Q: What surface does the binder cover? The target is a lipocalin-like domain-containing protein from Flavobacteriaceae: MKKLFLTSICILSLAACGSLDTKSQSGLKGDWIITKVSYPGSEYIKVTSFDMADSKCLEGSSWKFIPNNNKGTLSIAKTGCPSFSSPIVWTVTKEGNFTLKITEGEKAKRVTHGYFLKMRNQSESSFQLIDNVEVGGKNVEVVYQFQKI

The starting design is a 94-residue minibinder: SRRARNEKYIRQYIQVLRELVNYLKGGELDDQLAINSFGIRVDLYHDIKRDPDLMAVMTEEQRREIEALIEKIYELISAMGPEAKEKAEEILAQ

A model of the two together, with the target as the first chain:
Amino acid sequence: MKKLFLTSICILSLAACGSLDTKSQSGLKGDWIITKVSYPGSEYIKVTSFDMADSKCLEGSSWKFIPNNNKGTLSIAKTGCPSFSSPIVWTVTKEGNFTLKITEGEKAKRVTHGYFLKMRNQSESSFQLIDNVEVGGKNVEVVYQFQKI
Amino acid sequence: SRRARNEKYIRQYIQVLRELVNYLKGGELDDQLAINSFGIRVDLYHDIKRDPDLMAVMTEEQRREIEALIEKIYELISAMGPEAKEKAEEILAQ
């Protein structure tokens, strides 16, 4: 019995480019609050979020998403933190690749780049945005827990 | 390092452009999503171009790819119809 194993696998995986997704975007419609900011495995770090504030200042922040025009707003009013509100623009892919730009206000004039985040665990009432940041040579996840109002 | 973060940002921006091209080649397009997604990406490129630190880490190959992707997105949106073409031209003119 002859057995010849041809194990040549030449998978040119074109890295799956994310694709925009109307269902993921429509699921974000409405008003949301960040209920928690966490750092799994890295609880003693200090991180600046969105070039505007210490990441803990985002707890309690109010967000509105308007999928019809990919616009919205963000507002921070936590005591002891900088007060801030701005229009935003955003998109999300079905793979959870979330793009965000803060479009007005004092910080938008200083900031020359957008924010590329991962969305996880989307439901009708909650989702997470995750920023992967480098702190002291280590990669750290910053997890923003969103809850629908 | 700041240079490494900037290099990563340019790579991520290129991928964000590729995502829109991939969407536009698919079926069942949403015109508003396509146009709004293009607008954001063009705005981000304007921001990159006015940031000397980002421009310093961008290679010539990356610049050519970015501009080719933006042109490709314009072509794909223009194929959706004359209203979409007009909006895409307004985006590029700003």
């Amino acid at each position: 019995m002859k057995k010849l194993f041809l194990t040549s696998i030449c998978i040119l995986s074109l890295a799956a480019c994310g694709s925009l997704d109307t269902k993921s975007q429509s699921g974000l419609k409405g008003d949301w609050i960040i209920t928690k900011v966490s750092y799994p495995g890295s609880e003693y770090i200090k991180v600046t979020s969105f070039d505007m504030a210490d990441s803990k200042c985002l707890e309690g922040s109010s967000w509105k998403f308007i999928p019809n025009n990919n616009k919205g707003t963000l507002s921070i009013a936590k005591t002891g933190c900088p007060s801030f509100s701005s229009p935003i623009v955003w998109t999300v892919t079905k793979e959870g690749n979330f793009t965000l730009k803060i479009t007005e206000g004092e910080k938008a004039k200083r900031v020359t780049h957008g924010y590329f985040l991962k969305m996880r665990n989307q439901s009708e009432s909650s989702f997470q945005l995750i920023d992967n940041v480098e702190v002291g040579g280590k990669n750290v996840e910053v997890v923003y827990q969103f809850q629908k109002i | 390092s700041r240079r490494a973060r900037n290099e990563k940002y340019i790579r991520q921006y290129i991928q964000v452009l590729r995502e829109l091209v991939n969407y536009l080649k698919g079926g069942e397009l949403d015109d508003q999503l396509a146009i709004n997604s293009f607008g954001i990406r063009v705005d981000l490129y304007h921001d990159i171009k006015r940031d000397p630190d980002l421009m310093a880490v961008m290679t010539e190959e990356q610049r050519r790819e970015i501009e080719a992707l933006i042109e490709k997105i314009y072509e794909l949106i223009s194929a959706m119809g004359p209203e979409a073409k007009e909006k895409a031209e307004e985006i590029l003119a700003q």

A: Two binder helices lie across several target strands and neighboring loops. Helix 1 rests on the target's F116, while helix 2 runs from the target's N68–N70 stretch past V89 to K101. All structures and outcomes here are computed, and no effect on binding has been measured. Each round builds on the best design so far, called the reference.

Q: How do Y9L and D47Q fare in the binder?

A: The pair ranks far worse, and no reliable binding pose emerges. Y9 normally packs against the target's H113 and F116 and hydrogen-bonds to its G114 backbone, while D47 forms a salt bridge with its K101. Leucine lacks the hydroxyl and glutamine the charge, so either could be responsible.

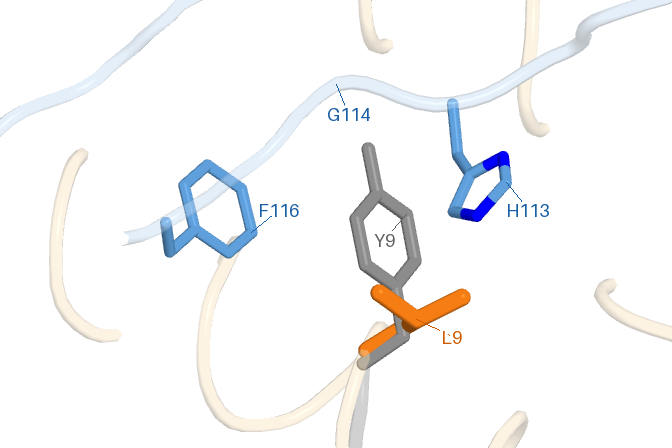
Y9L overlaid on the reference pose near H113, G114 and F116, with the old side chain gray, the new one orange and target residues blue. Here and below, any dashes link polar atoms that lie close in one sampled model; the text counts only contacts that most of the models share.

Q: What about N22V?

A: It ranks worse. Neither side chain touches the target consistently, and contacts elsewhere are both gained and lost, leaving the cause unclear.

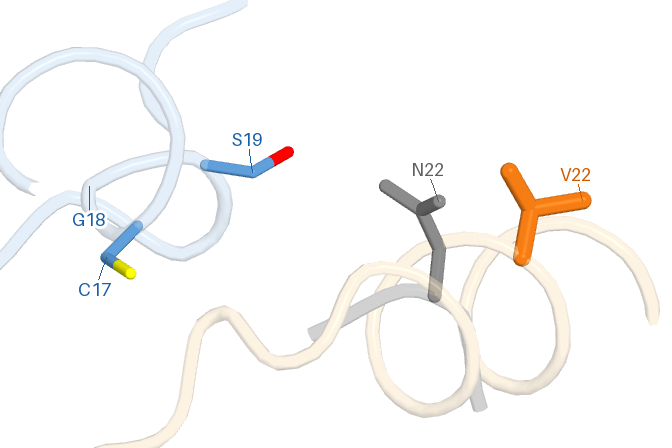
N22V with the target's C17, G18 and S19.

Q: And V16R, in helix 1?

A: This ranks worse. Arginine keeps valine's packing on the target's F116 and adds hydrogen bonds to T99 and nearby backbone, but helix 2 loses contacts with the target's N68, W90 and T112. The longer side chain may disturb how both helices sit.

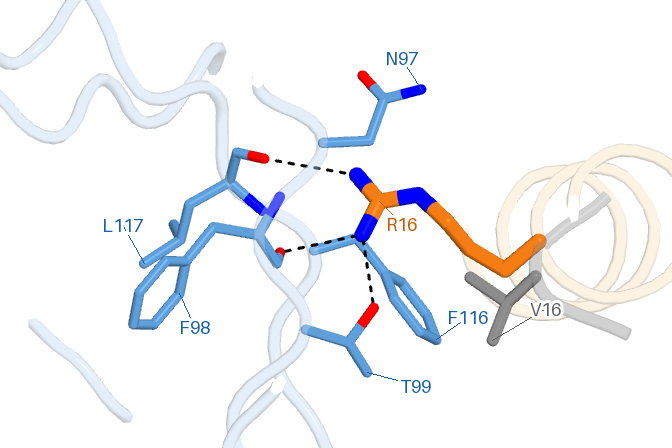
V16R with the target's N97, F98, T99, F116 and L117.

Q: What does D47T do?

A: The design ranks worse. The salt bridge to the target's K101 becomes a neutral hydrogen bond, and packing on its T112 disappears. That lysine seems to prefer a negative partner.

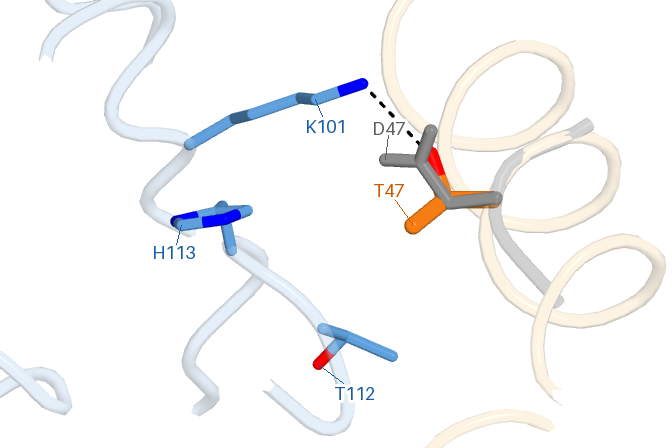
D47T with the target's K101, T112 and H113.

Q: Suppose Q12Y comes with L33S?

A: They rank far worse, without a dependable pose. In the reference, Q12 lies against the target's F116 and L33 against its Q25. Tyrosine might crowd the first spot, or serine underfill the second.

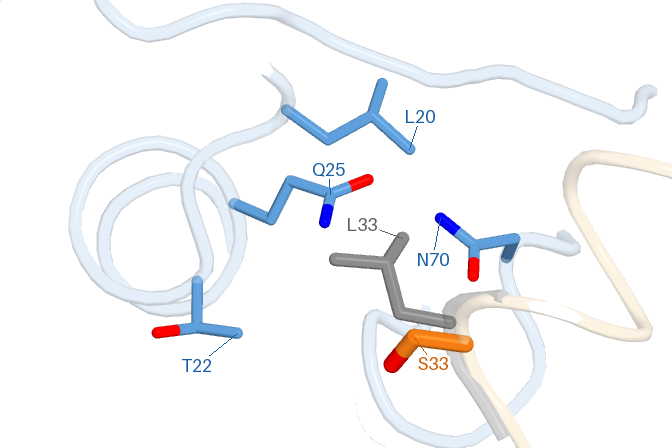
L33S overlaid on the reference pose near the target's L20, T22, Q25 and N70.

Q: How does L44E compare?

A: It ranks about level, so the starting design remains the reference. Leucine touches the target's K101, G114 and F116, whereas glutamate keeps only F116. The binder shifts, and new hydrogen bonds to the target's E134 and T93 may offset the losses.

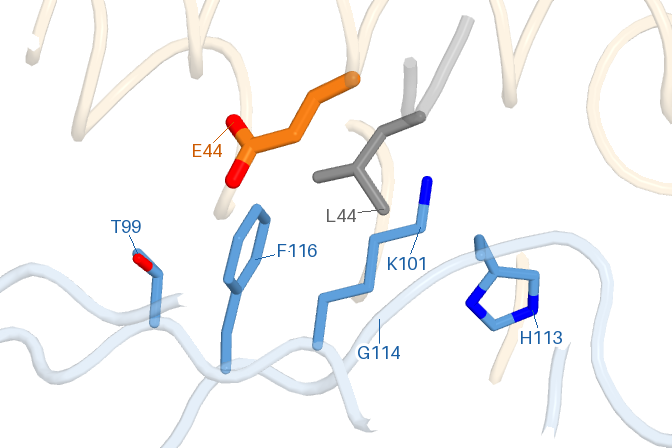
L44E with the target's T99, K101, H113, G114 and F116.

Q: What happens with Y13N and R18Y?

A: Together they rank far worse, and the binder finds no convincing placement. Y13 normally leans on the target's F116, while R18 has no regular partner. Losing the ring could matter, but neither replacement is tested alone.

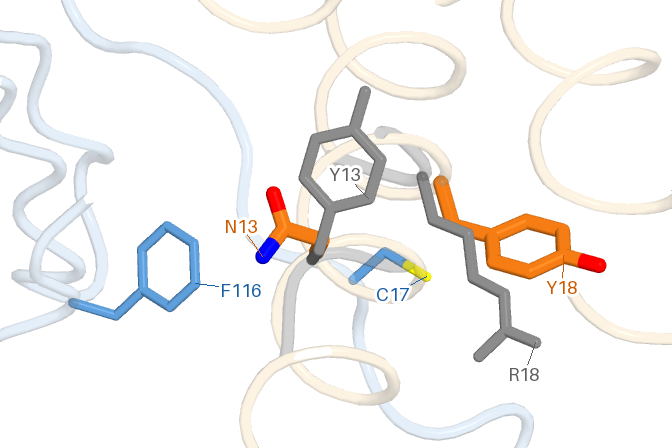
Y13N and R18Y overlaid on the reference pose near the target's C17 and F116.

Q: And Y9H with R41Y?

A: This ranks better and becomes the reference. Where R41 only grazes the target's T91 and T99, tyrosine packs on both and hydrogen-bonds to T91, plausibly a better match for small, uncharged threonines. H9 keeps the target's F116 but gives up H113 and G114. The pose shifts, and the binder's R5 and K8 gain bonds to the target's D51 and N132 backbone, respectively. The credit belongs to the pair.

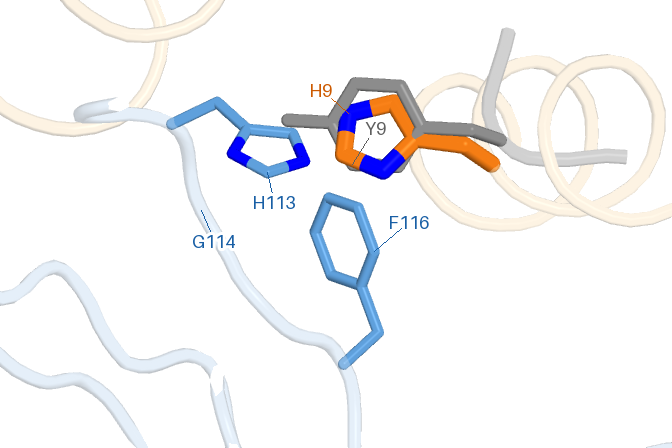
Y9H with the target's H113, G114 and F116.

Q: From there, what do Y41M and L44V do?

A: The result ranks far worse. Methionine loses tyrosine's hold on the target's T91 and hardly reaches T99. Valine keeps the target's K101 but trades F116 for H113 as the pose moves. Either loss could contribute.

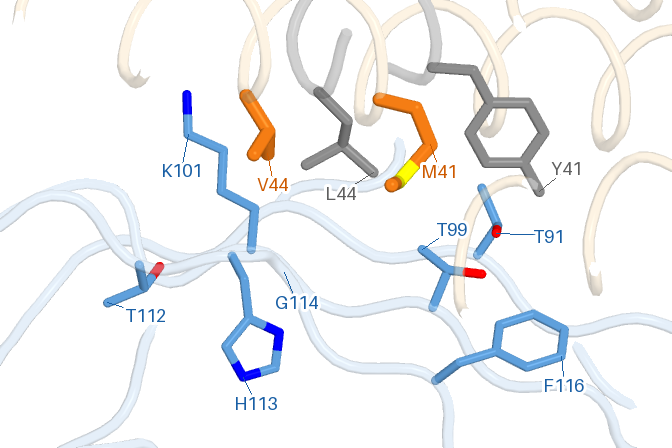
L44V and Y41M with target residues including T91, T99, K101 and F116.

Q: What about R5E with Y13A?

A: The ranking is essentially unchanged, and neither is kept. Position 5 exchanges its salt bridge to the target's D51 for a backbone hydrogen bond at E134, close to that residue's like charge. Alanine only brushes the target's F116, so a ring at 13 appears dispensable in this combination.

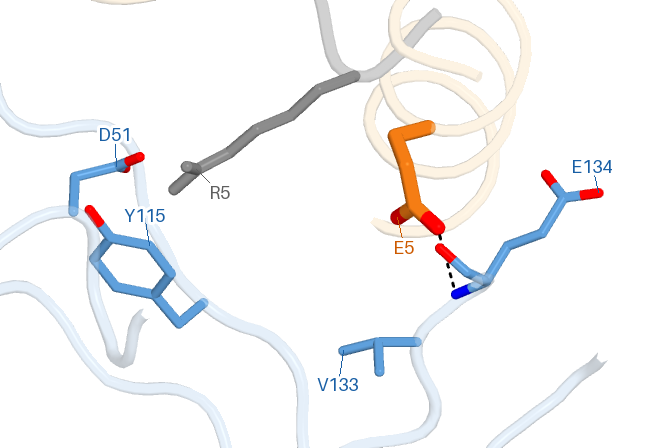
R5E with the target's D51, Y115, V133 and E134.

Q: How does N36L fare?

A: It ranks far worse. Leucine still packs on the target's N69 and N70, but cannot make asparagine's hydrogen bonds to N70 and the N68 backbone. This polar loop and strand seem to need bonding partners as well as a fitting shape.

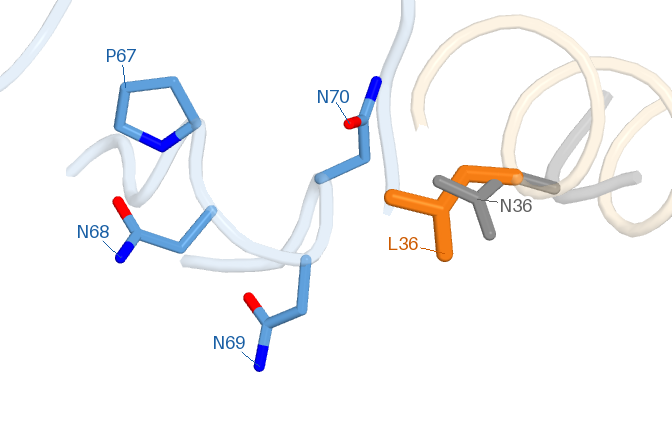
N36L with the target's P67, N68, N69 and N70.

Q: And K8H with H9N?

A: These rank worse. Histidine at 8 loses lysine's hydrogen bond to the target's N132 backbone, perhaps for lack of reach. N9 still touches the target's F116, but the binder's V16 no longer does. The two effects cannot be separated.

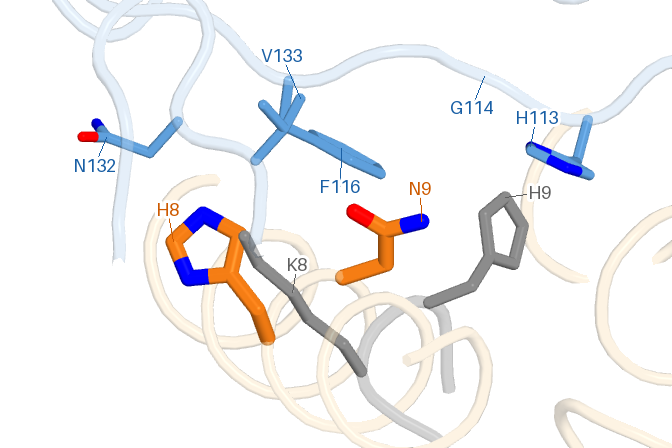
H9N and K8H with the target's H113, G114, F116, N132 and V133.

Q: What does L33V change?

A: It ranks much the same and is not carried forward. Valine rests on the target's Q25 as leucine does, suggesting that a smaller nonpolar side chain suffices.

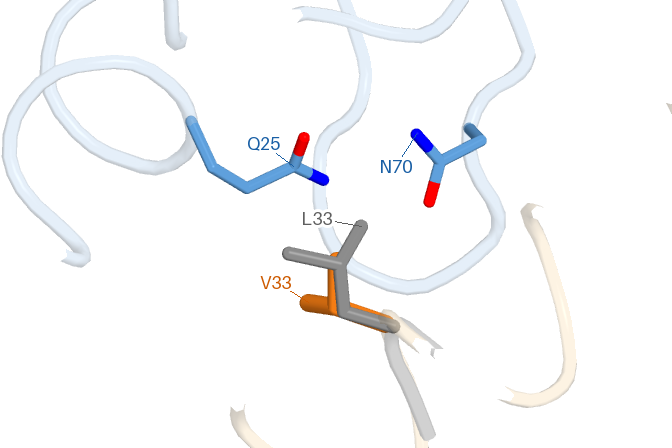
L33V with the target's Q25 and N70.

Q: Suppose D43W is paired with L44H?

A: That design ranks far worse. Tryptophan packs on the target's K101 and T103 but forfeits aspartate's salt bridge to K101. Histidine keeps the target's F116, swapping K101 for G114, and the binder shifts. Lost charge pairing and added bulk are both plausible causes.

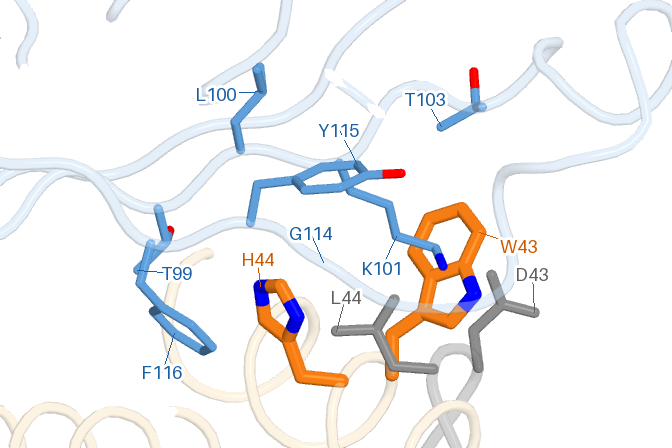
L44H and D43W with target residues including K101, T103, G114 and F116.

Q: What about Y41S?

A: Serine ranks far worse. The packing on the target's T91 and T99 vanishes, along with the T91 hydrogen bond. With just one replacement, this round supports Y41's importance: a hydroxyl apparently needs the ring to deliver it and cover the threonines.

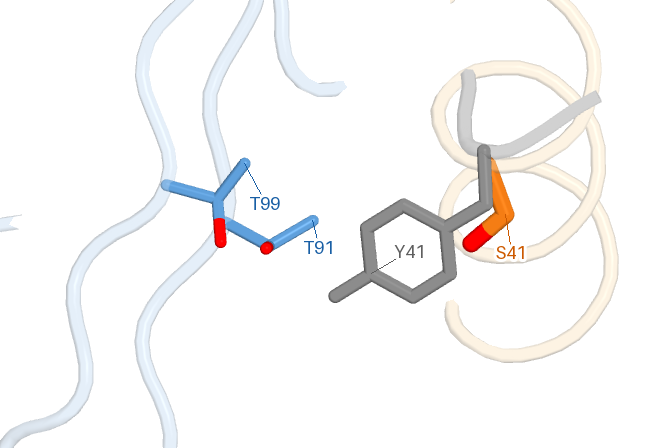
Y41S with the target's T91 and T99.

Q: How does E19D compare?

A: It ranks better and takes over as the reference. Aspartate retains glutamate's hydrogen bond to the target's N97, adds one to T93, and packs on T93 and E95. The like charge of E95 stays close, so the gain more likely reflects a shorter side chain's fit than relief from repulsion.

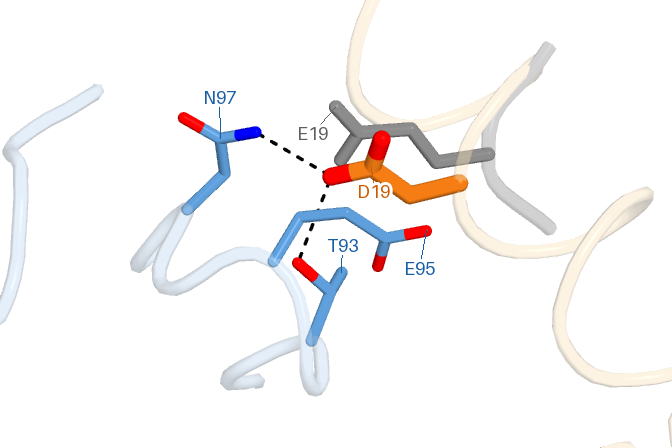
E19D with the target's T93, E95 and N97.

Q: And Q12N with N36A?

A: The combination ranks far worse. The shorter N12 still touches the target's F116 but loses the hydrogen bond to its backbone. A36 keeps only packing on the target's N70, with neither of asparagine's hydrogen bonds. That echoes N36L, though both replacements may contribute.

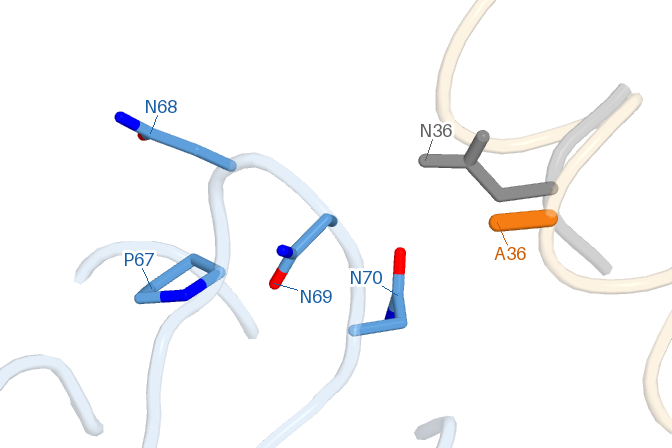
N36A with the target's P67, N68, N69 and N70.

Q: What happens with D47K?

A: It ranks far worse, with no trustworthy pose. A positive side chain replaces the salt-bridge partner of the target's K101 and probably repels it, consistent with the milder penalty for neutral threonine.

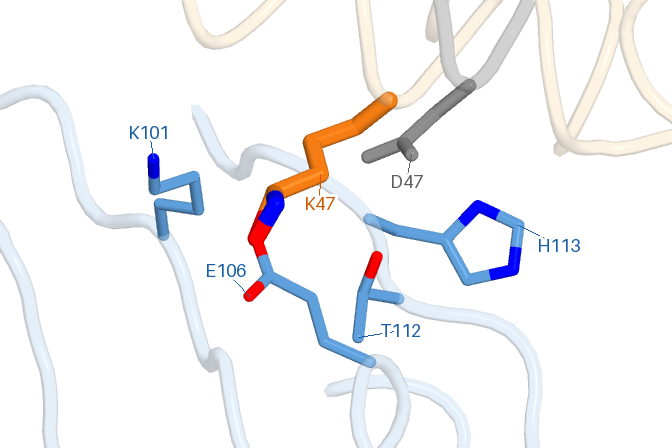
D47K with the target's K101, E106, T112 and H113.

Q: Which design is best overall?

A: The one carrying Y9H, R41Y and E19D ranks far better than the start and has a confidently predicted interface. Its sequence is: SRRARNEKHIRQYIQVLRDLVNYLKGGELDDQLAINSFGIYVDLYHDIKRDPDLMAVMTEEQRREIEALIEKIYELISAMGPEAKEKAEEILAQ

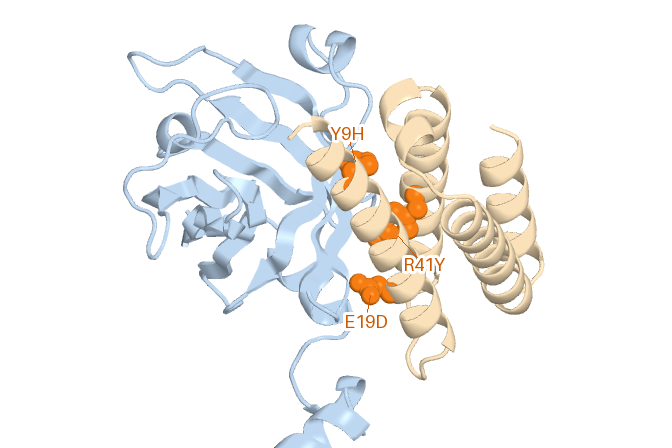
The final complex, with the target pale blue, the binder pale orange and side chains that differ from the start as orange spheres.

Q: What does this target want from a binder?

A: The predictions favor polar partners of the right length and charge, with the clearest evidence at four binder positions. N36 hydrogen-bonds at the target's N68 and N70, Y41 covers its T91 and T99, the short D19 bridges its T93 and N97, and the acidic D47 pairs with its K101, as does D43.

Around the target's F116, the model gathers the binder's H9, Q12, Y13, V16 and L44, while K8 reaches the target's D131 and N132. Evidence here comes largely from paired replacements. Positions 33 and 44 each tolerate an alternative, as do 5 and 13 together.

The predictions argue against a nonpolar side chain at 36, a small one at 41, a neutral or especially a positive one at 47, and arginine at 16, even though it adds hydrogen bonds.